The target was a helix-turn-helix domain-containing protein from Rhizobiaceae.

Target sequence: MTFTLVSMKTLAEHMSETKTRDQALADKVECDRSMITKIRLGQATPSLPLAVRISRQTGVPIESLIPVREGAPQ

Starting antibody Fv, numbered sequentially along each chain: VH: EVQLVESGGGLVQPDGSLRLSCAVSGYSIDGLYVWNWIRQTPGKGLEWVASVLNDRLKFYNPSVKGRITISRDGSKNTFYLQMNSLRAEDTAVYYCAKEKITDTDSRIDVWGQGTLVTVSS VL: DIQLTQSPSSLSASVGDRVTITCRASKSVTDGSYNLLNWYQQKPGRAPKLLIYAASTLQSGVPSRFSGSGSGTHFTLTISSLQPEDFATYYCQQSEGISVTFGQGTKVEIK

Predicted starting complex, target first:
């Protein structure tokens, strides 16, 4: 049995640990399920209000939800 | 009671550099707010330039192409815009502005008075 | 980026007139039931001032003759009875994207 302590929480890690489905989170934060899927996979950047809703629901830091690169337009 | 005051504007030569400062009073810049630089010209209207949410989240308009750096200094309750390789099209009034974020909205609720940057030969 | 197009670009109106300004977004700025669209007023030589946020919520201290409506890609700002202090330029702004964008502005002039 191996215990792994994760010092940085991502949305993907949180949802895996809690066995939360994309639709269940989407319902709680009032957005489309496909948007949750894209955010979890790093394929879309949420609006700042949506990032706040997800962060409040999951405890995942806003910084983990907005993967911004230096000089990127997003 | 929140006030933002820009400084550091003025006349600068093409390809020169300039640093703008925004002094914030009435609120700590370390809170959950987005601190913005927005510029305005008669030809292009209001154009967002850069934002900082915290030390790790900084956002830039693609039009400034790595010539611009936003930063903040919590000890002085001030945030900055470093502008390099300045061009005539950078001539504008530059506003600093506070953006409030909630779980339902995001709005720019406080603006500074603006500082003029003129790029000329 | 989400492009915002205002209509009209300018208008002339008299005190007491009802004025309606529209803002059309190139893609939806609605996030669930939340409309991430704001309206600002700007007078010459002054900074913009927030009037309405979340499409329809009046900012504190803004007179009730200002109202906003819309969702998705189509939004309106209405001034129910234009006052002398309302002659200004009006901008919409979206906060759905991380990249903030503004409409081109609508100038409301006396006449």
């Amino acid at each position: 049995m191996t215990f792994t302590l994760v010092s940085m929480k991502t949305l993907a890690e949180h949802m895996s640990e809690t066995k939360t489905r994309d639709q269940a989170l989407a319902d709680k934060v009032e957005c489309d399920r496909s948007m949750i899927t894209k955010i979890r996979l790093g394929q879309a950047t949420p609006s700042l209000p949506l990032a706040v809703r997800i962060s409040r629901q999951t405890g995942v830091p806003i910084e983990s939800l907005i993967p911004v690169r230096e000089g990127a337009p997003q | 009671e929140v006030q933002l005051v820009e400084s550091g504007g003025g006349l600068v030569q093409p390809d020169g550099s300039l640093r703008l400062s925004c002094a914030v009073s009435g609120y700590s810049i370390d809170g959950l707010y987005v601190w913005n630089w927005i510029r305005q010209t008669p030809g292009k209207g209001l154009e967002w330039v850069a934002s900082v949410l915290n030390d790790r989240l900084k956002f830039y308009n693609p039009s400034v192409k790595g010539r611009i750096t936003i930063s903040r200094d919590g000890s002085k309750n001030t945030f900055y815009l470093q502008m390099n390789s300045l061009r005539a099209e950078d001539t504008a009034v530059y506003y600093c502005a506070k953006e409030k974020i909630t779980d339902t909205d995001s709005r720019i609720d406080v603006w500074g008075q603006g500082t003029l940057v003129t790029v000329s030969s | 980026d989400i492009q915002l197009t205002q209509s009209p670009s300018s208008l002339s109106a008299s005190v007491g007139d009802r004025v309606t300004i529209t803002c059309r977004a190139s893609k939806s700025v609605t996030d669930g039931s939340y409309n991430l669209l704001n309206w600002y007023q700007q007078k010459p030589g002054r900074a913009p001032k927030l009037l309405i946020y979340a499409a329809s919520t009046l900012q504190s201290g803004v007179p009730s003759r200002f109202s906003g409506s819309g969702s998705g890609t189509h939004f309106t700002l209405t001034i129910s009875s234009l006052q002398p202090e309302d002659f200004a330029t009006y901008y919409c702004q979206q906060s759905e994207g991380i990249s903030v964008t503004f409409g081109q502005g609508t100038k409301v002039e006396i006449k």

All structures and outcomes were computed, with each effect judged from a predicted interface and nothing measured in the laboratory.

The first variant combined heavy-chain I101V and T102F with light-chain D31W and was predicted to bind far more weakly than the starting design. In CDR-H3, Ile101 had rested against target Leu48 and Pro49, while Thr102 grazed Pro49 and Val52. In CDR-L1, Asp31 had hydrogen-bonded to target Ser47 and formed a salt bridge with Arg53, a charge pairing that tryptophan cannot supply. The variant could not be placed reliably on the target, and no single edit could be blamed.

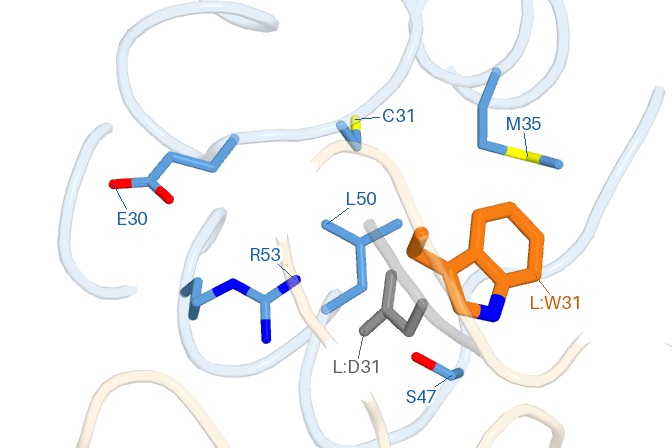
Light-chain D31W near target Ser47, Leu50 and Arg53, with the old side chain in gray, the new one in orange and target residues in blue. Here and below, any dashes link polar atoms that lie close in one sampled model; some don't hold up in repeat predictions, and the text doesn't count them.

Heavy-chain D103E improved the modelled interface and became the best design so far. Like the aspartate, this CDR-H3 glutamate lay against target Arg53, made a backbone hydrogen bond to it and formed a salt bridge with target Arg56. It also packed against that Arg56, probably because the extra methylene added reach without changing the charge.

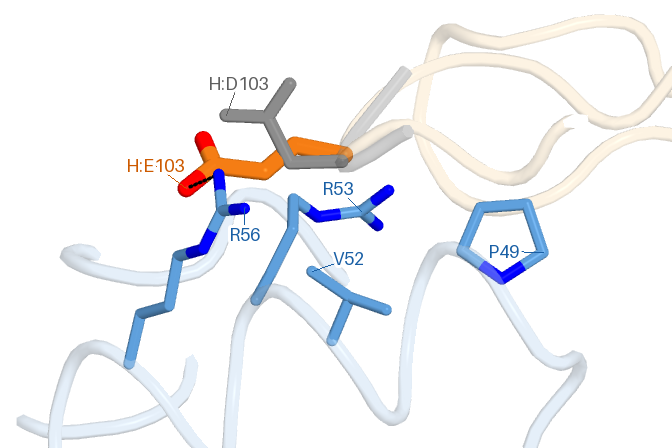
Heavy-chain D103E beside target Arg53 and Arg56.

With heavy-chain R56Q and light-chain L36V and I98L, the modelled interface deteriorated sharply. Heavy-chain Gln56 in CDR-H2 still touched target Glu63, but without arginine's complementary charge. In CDR-L1, the shorter Val36 gave up most of leucine's contact with target Pro49. Either change may have been costly. However, Leu98 in CDR-L3 kept target Thr45 and Leu48 and added Ile66, and CDR-L1 gained hydrogen bonds, so the contacts did not fully explain the loss.

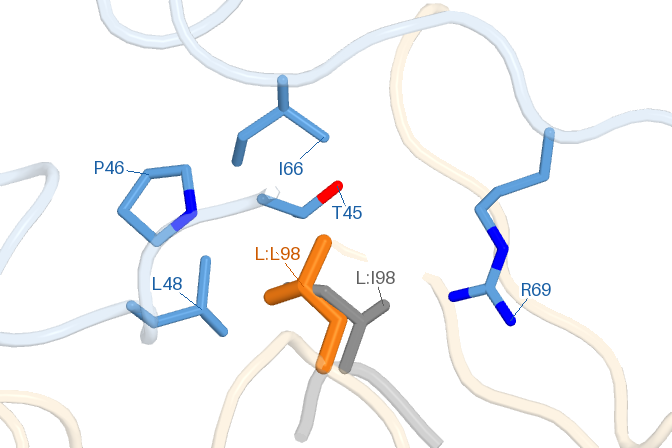
Light-chain I98L near target Thr45, Leu48 and Ile66.

Much weaker binding was predicted for heavy-chain L57F and F59W together with light-chain D31R, and no dependable complex emerged. In CDR-H2, Leu57 had contacted target Glu63 and Ile66, and Phe59 had also leaned on Ile66. Enlarging both may have crowded that patch. Light-chain Arg31 would also have put a positive charge where aspartate had paired with target Arg53, although these effects were not separated.

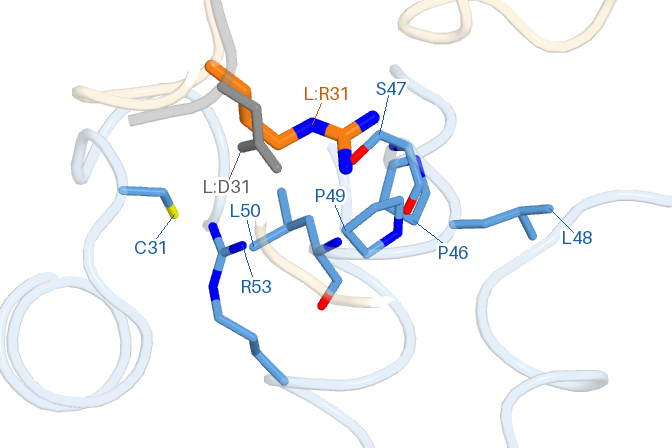
Light-chain D31R, laid onto the earlier design's pose, near target Ser47 and Arg53.

The light-chain edits D31Y, L36Y and I98F caused a large deterioration of the modelled interface. The original residues had served a compact stretch of the target: Asp31 at Ser47 and Arg53, Leu36 at Pro49, and Ile98 at Thr45 and Leu48. The aromatic replacements removed an acid and added considerable bulk, which may explain why the binding position became uncertain.

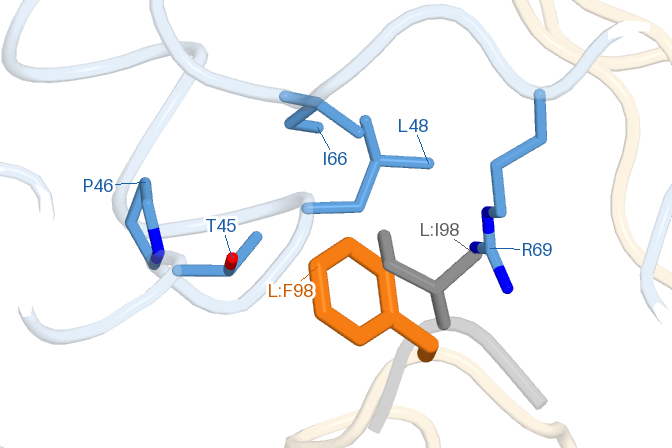
Light-chain I98F near target Thr45, Leu48 and Ile66.

Light-chain L36Y alone was also predicted to bind far more weakly than the best design so far, again without a trustworthy placement. Leucine had fitted against target Pro49, where a long, rigid phenol ring probably lacked room. Because this edit was sufficient for a large loss, the previous variant said little about D31Y or I98F.

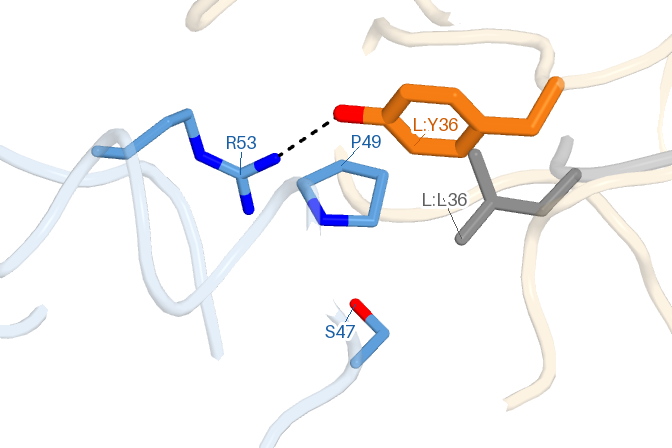
Light-chain L36Y beside target Ser47, Pro49 and Arg53.

After heavy-chain N54P, the modelled interface deteriorated greatly. Asn54 in CDR-H2 had touched target Glu63 and hydrogen-bonded to it. Proline cannot donate a hydrogen bond and restricts the backbone, so the lost bond, a distorted loop or both could account for the lack of a well-defined complex.

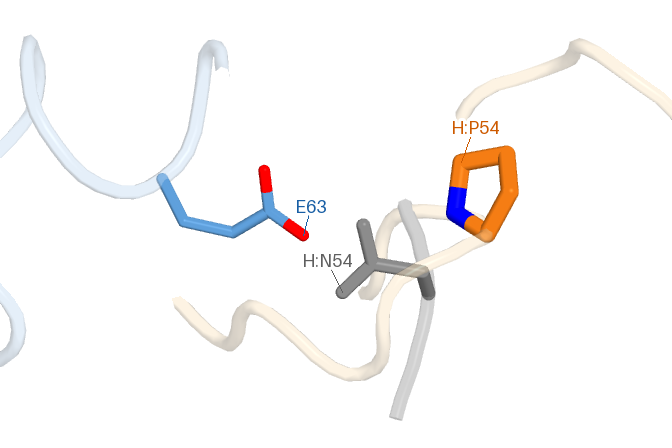
Heavy-chain N54P beside target Glu63.

A variant carrying heavy-chain L32F and E99G with light-chain S99L was predicted to bind more tightly, and all three edits were carried forward. Leu32 in CDR-H1 had only brushed target Val52 and Ile62, whereas phenylalanine settled against both of these hydrophobic helix residues. Neither chain's position 99 contacted the target steadily before or after, and heavy-chain Tyr60 lost its contact with target Gly71. Better filling by Phe32 was the most visible explanation, but indirect effects of the other edits could not be excluded.

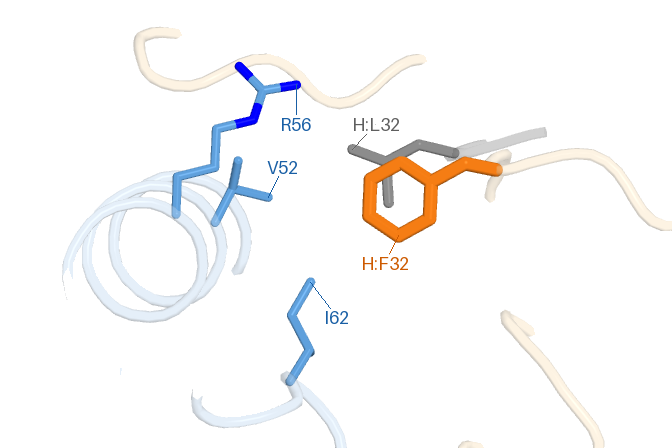
Heavy-chain L32F near target Val52, Arg56 and Ile62.

Light-chain E96L left predicted binding essentially unchanged and was not kept. Both glutamate and leucine at this CDR-L3 position only skimmed target Ser47, suggesting that its charge mattered little. A new contact between heavy-chain Tyr60 and target Pro73 brought no evident benefit.

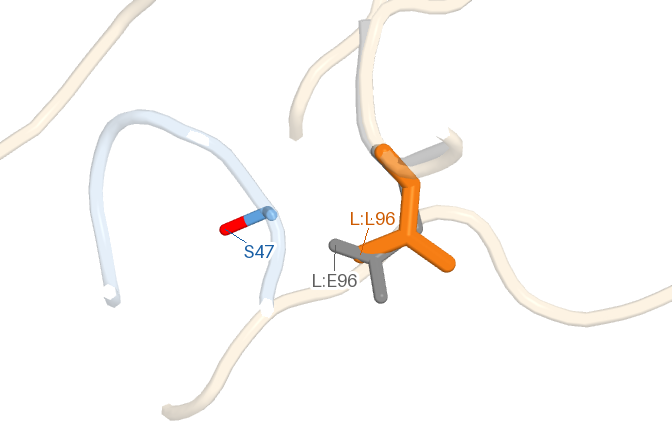
Light-chain E96L beside target Ser47.

Heavy-chain T102W made the modelled interface far worse, leaving no credible arrangement of the complex. Thr102 had made only marginal contact with target Pro49 and Val52, but that did not mean there was space to fill. The indole may have clashed with the target or displaced its CDR-H3 neighbors, Ile101 and Glu103. Bulk here could also have contributed to the loss in the first variant, which included T102F.

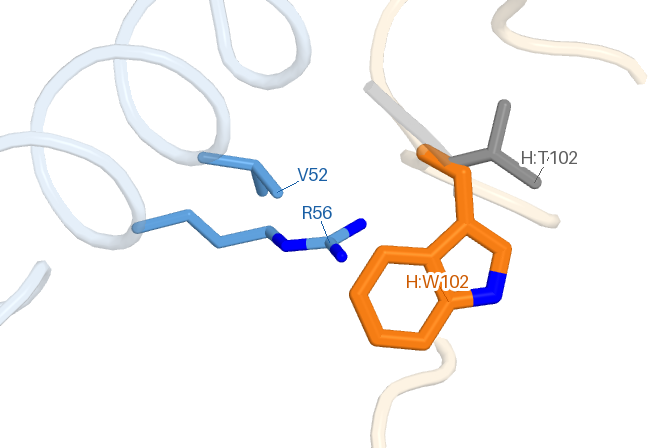
Heavy-chain T102W near target Val52 and Arg56.

The reversion heavy-chain E103D was predicted to bind about as well as the best design so far, which retained Glu103. Aspartate lost the packing against target Arg56 but preserved the salt bridge and the contacts with Arg53. The earlier advantage of glutamate therefore appeared modest or dependent on the surrounding sequence.

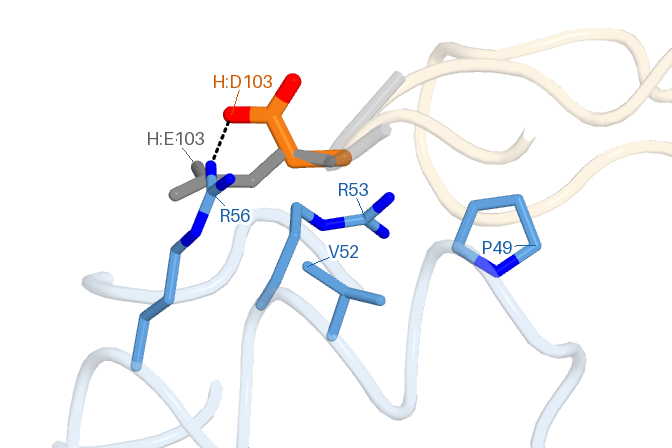
Heavy-chain E103D beside target Arg53 and Arg56.

The modelled interface held steady with heavy-chain L53I, which was not adopted. This CDR-H2 position exchanged a glancing contact with target Ile62 for a firmer one with Leu48. Either hydrophobic isomer seemed to suit these nonpolar surroundings.

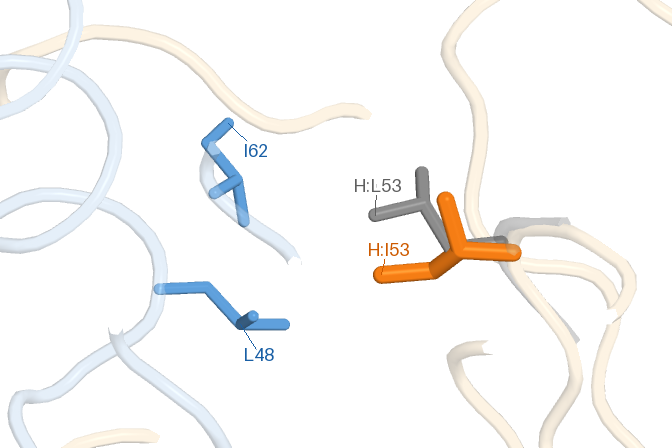
Heavy-chain L53I near target Leu48 and Ile62.

Combining heavy-chain R56Y with light-chain S95D and I98V gave weaker predicted binding. Heavy-chain Tyr56 stayed against target Glu63 but lacked a positive charge, and light-chain Asp95 in CDR-L3 remained as peripheral to target Ser47 as serine had been. Light-chain Val98 kept target Thr45 but no longer reached Leu48. The lost charge and hydrophobic contact were both plausible causes, and a new hydrogen bond from light-chain Asp31 to the backbone of target Leu50 did not compensate.

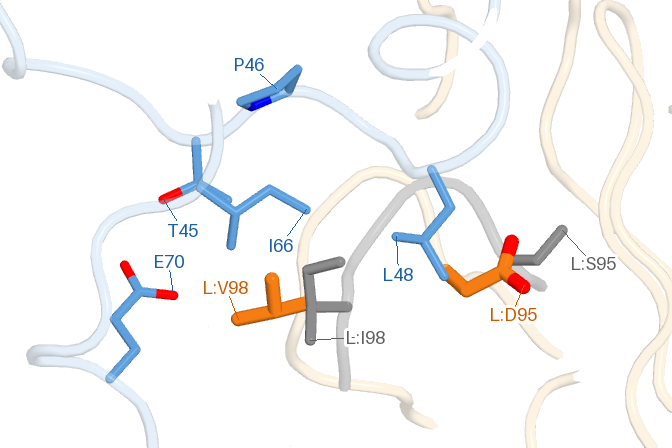
Light-chain I98V and S95D, with target Thr45, Leu48 and Ile66.

Predicted binding fell steeply with heavy-chain L53E, R56Y and K58D, and the complex could not be modelled with confidence. Leu53 had lain near target Ile62, heavy-chain Arg56 against target Glu63, and Lys58 at the fringe of target Arg69. The edits placed an acid by a hydrophobic patch and made CDR-H2 much more negative near target Glu63. Both effects were probably unfavorable, but individual contributions remained unresolved.

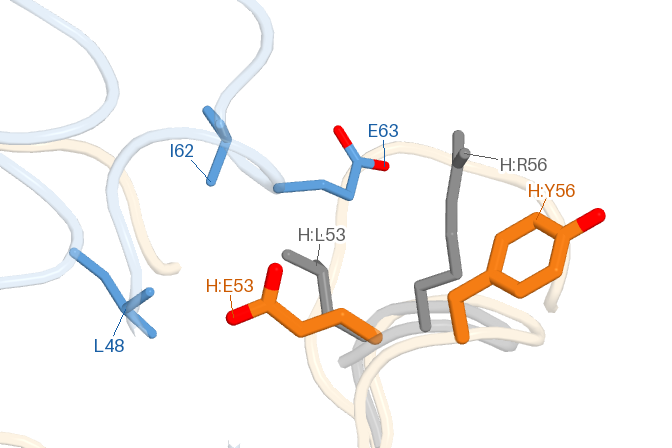
Heavy-chain R56Y and L53E, laid onto the earlier design's pose, near target Leu48, Ile62 and Glu63.

Light-chain D31E, Y34F and G97S together improved the modelled interface and were retained. Glu31 preserved the hydrogen bond to target Ser47 and the salt bridge with Arg53, while its longer side chain added contact with Leu50. Phe34 in CDR-L1 gave up tyrosine's hydrogen bond to target Glu30 but still lay against Glu30 and Arg53, suggesting that the hydroxyl was dispensable. Position 97 in CDR-L3 had no consistent target contact as glycine or serine. The gain could be assigned only to the combination.

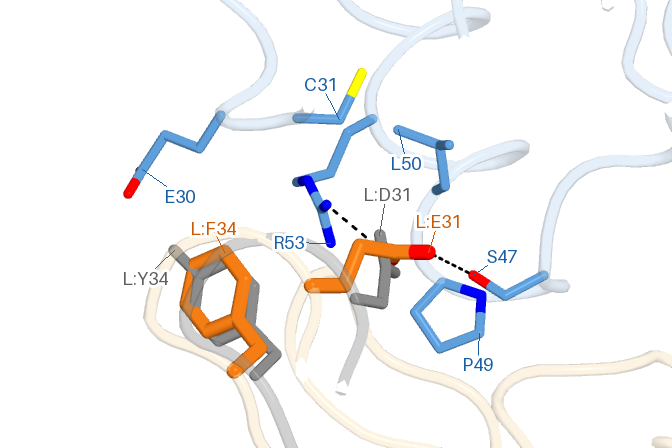
Light-chain D31E and Y34F near target Glu30, Ser47, Leu50 and Arg53.

This last variant was the best overall, with a confidently modelled interface and much tighter predicted binding than the starting design. It carried heavy-chain L32F, E99G and D103E and light-chain D31E, Y34F, G97S and S99L.

Final sequence: VH: EVQLVESGGGLVQPDGSLRLSCAVSGYSIDGFYVWNWIRQTPGKGLEWVASVLNDRLKFYNPSVKGRITISRDGSKNTFYLQMNSLRAEDTAVYYCAKGKITETDSRIDVWGQGTLVTVSS VL: DIQLTQSPSSLSASVGDRVTITCRASKSVTEGSFNLLNWYQQKPGRAPKLLIYAASTLQSGVPSRFSGSGSGTHFTLTISSLQPEDFATYYCQQSESILVTFGQGTKVEIK

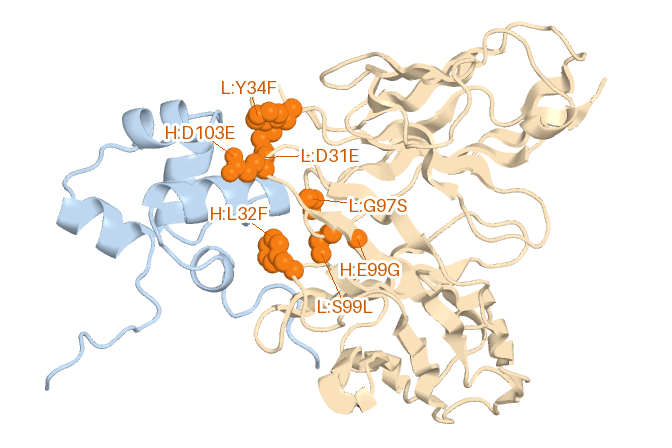
The whole final complex, with the target in pale blue, the binder in pale orange and side chains that differ from the start as orange spheres.

Overall, the predictions favored a close hydrophobic fit flanked by complementary charges. Target Leu48 and Pro49 were covered by aliphatic side chains at heavy-chain Ile101 and light-chain Leu36 and Ile98. Target Val52 and Ile62 accommodated heavy-chain Phe32, and target Ile66 was met by heavy-chain Leu57 and Phe59. The target's Arg53 and Arg56 were best served by acids at light-chain 31 and heavy-chain 103, the latter either glutamate or aspartate, with an aromatic ring at light-chain 34 against Arg53. Target Glu63 was matched by a hydrogen-bonding asparagine at heavy-chain 54 and an arginine at heavy-chain 56.

The clearest edits to avoid, each tested alone, were tyrosine at light-chain 36, tryptophan at heavy-chain 102 and proline at heavy-chain 54. With less certainty, because the evidence came from combined edits, the predictions also disfavored removing the acid at light-chain 31, shortening the aliphatic residues over target Leu48 and Pro49, and making CDR-H2 less positive near target Glu63.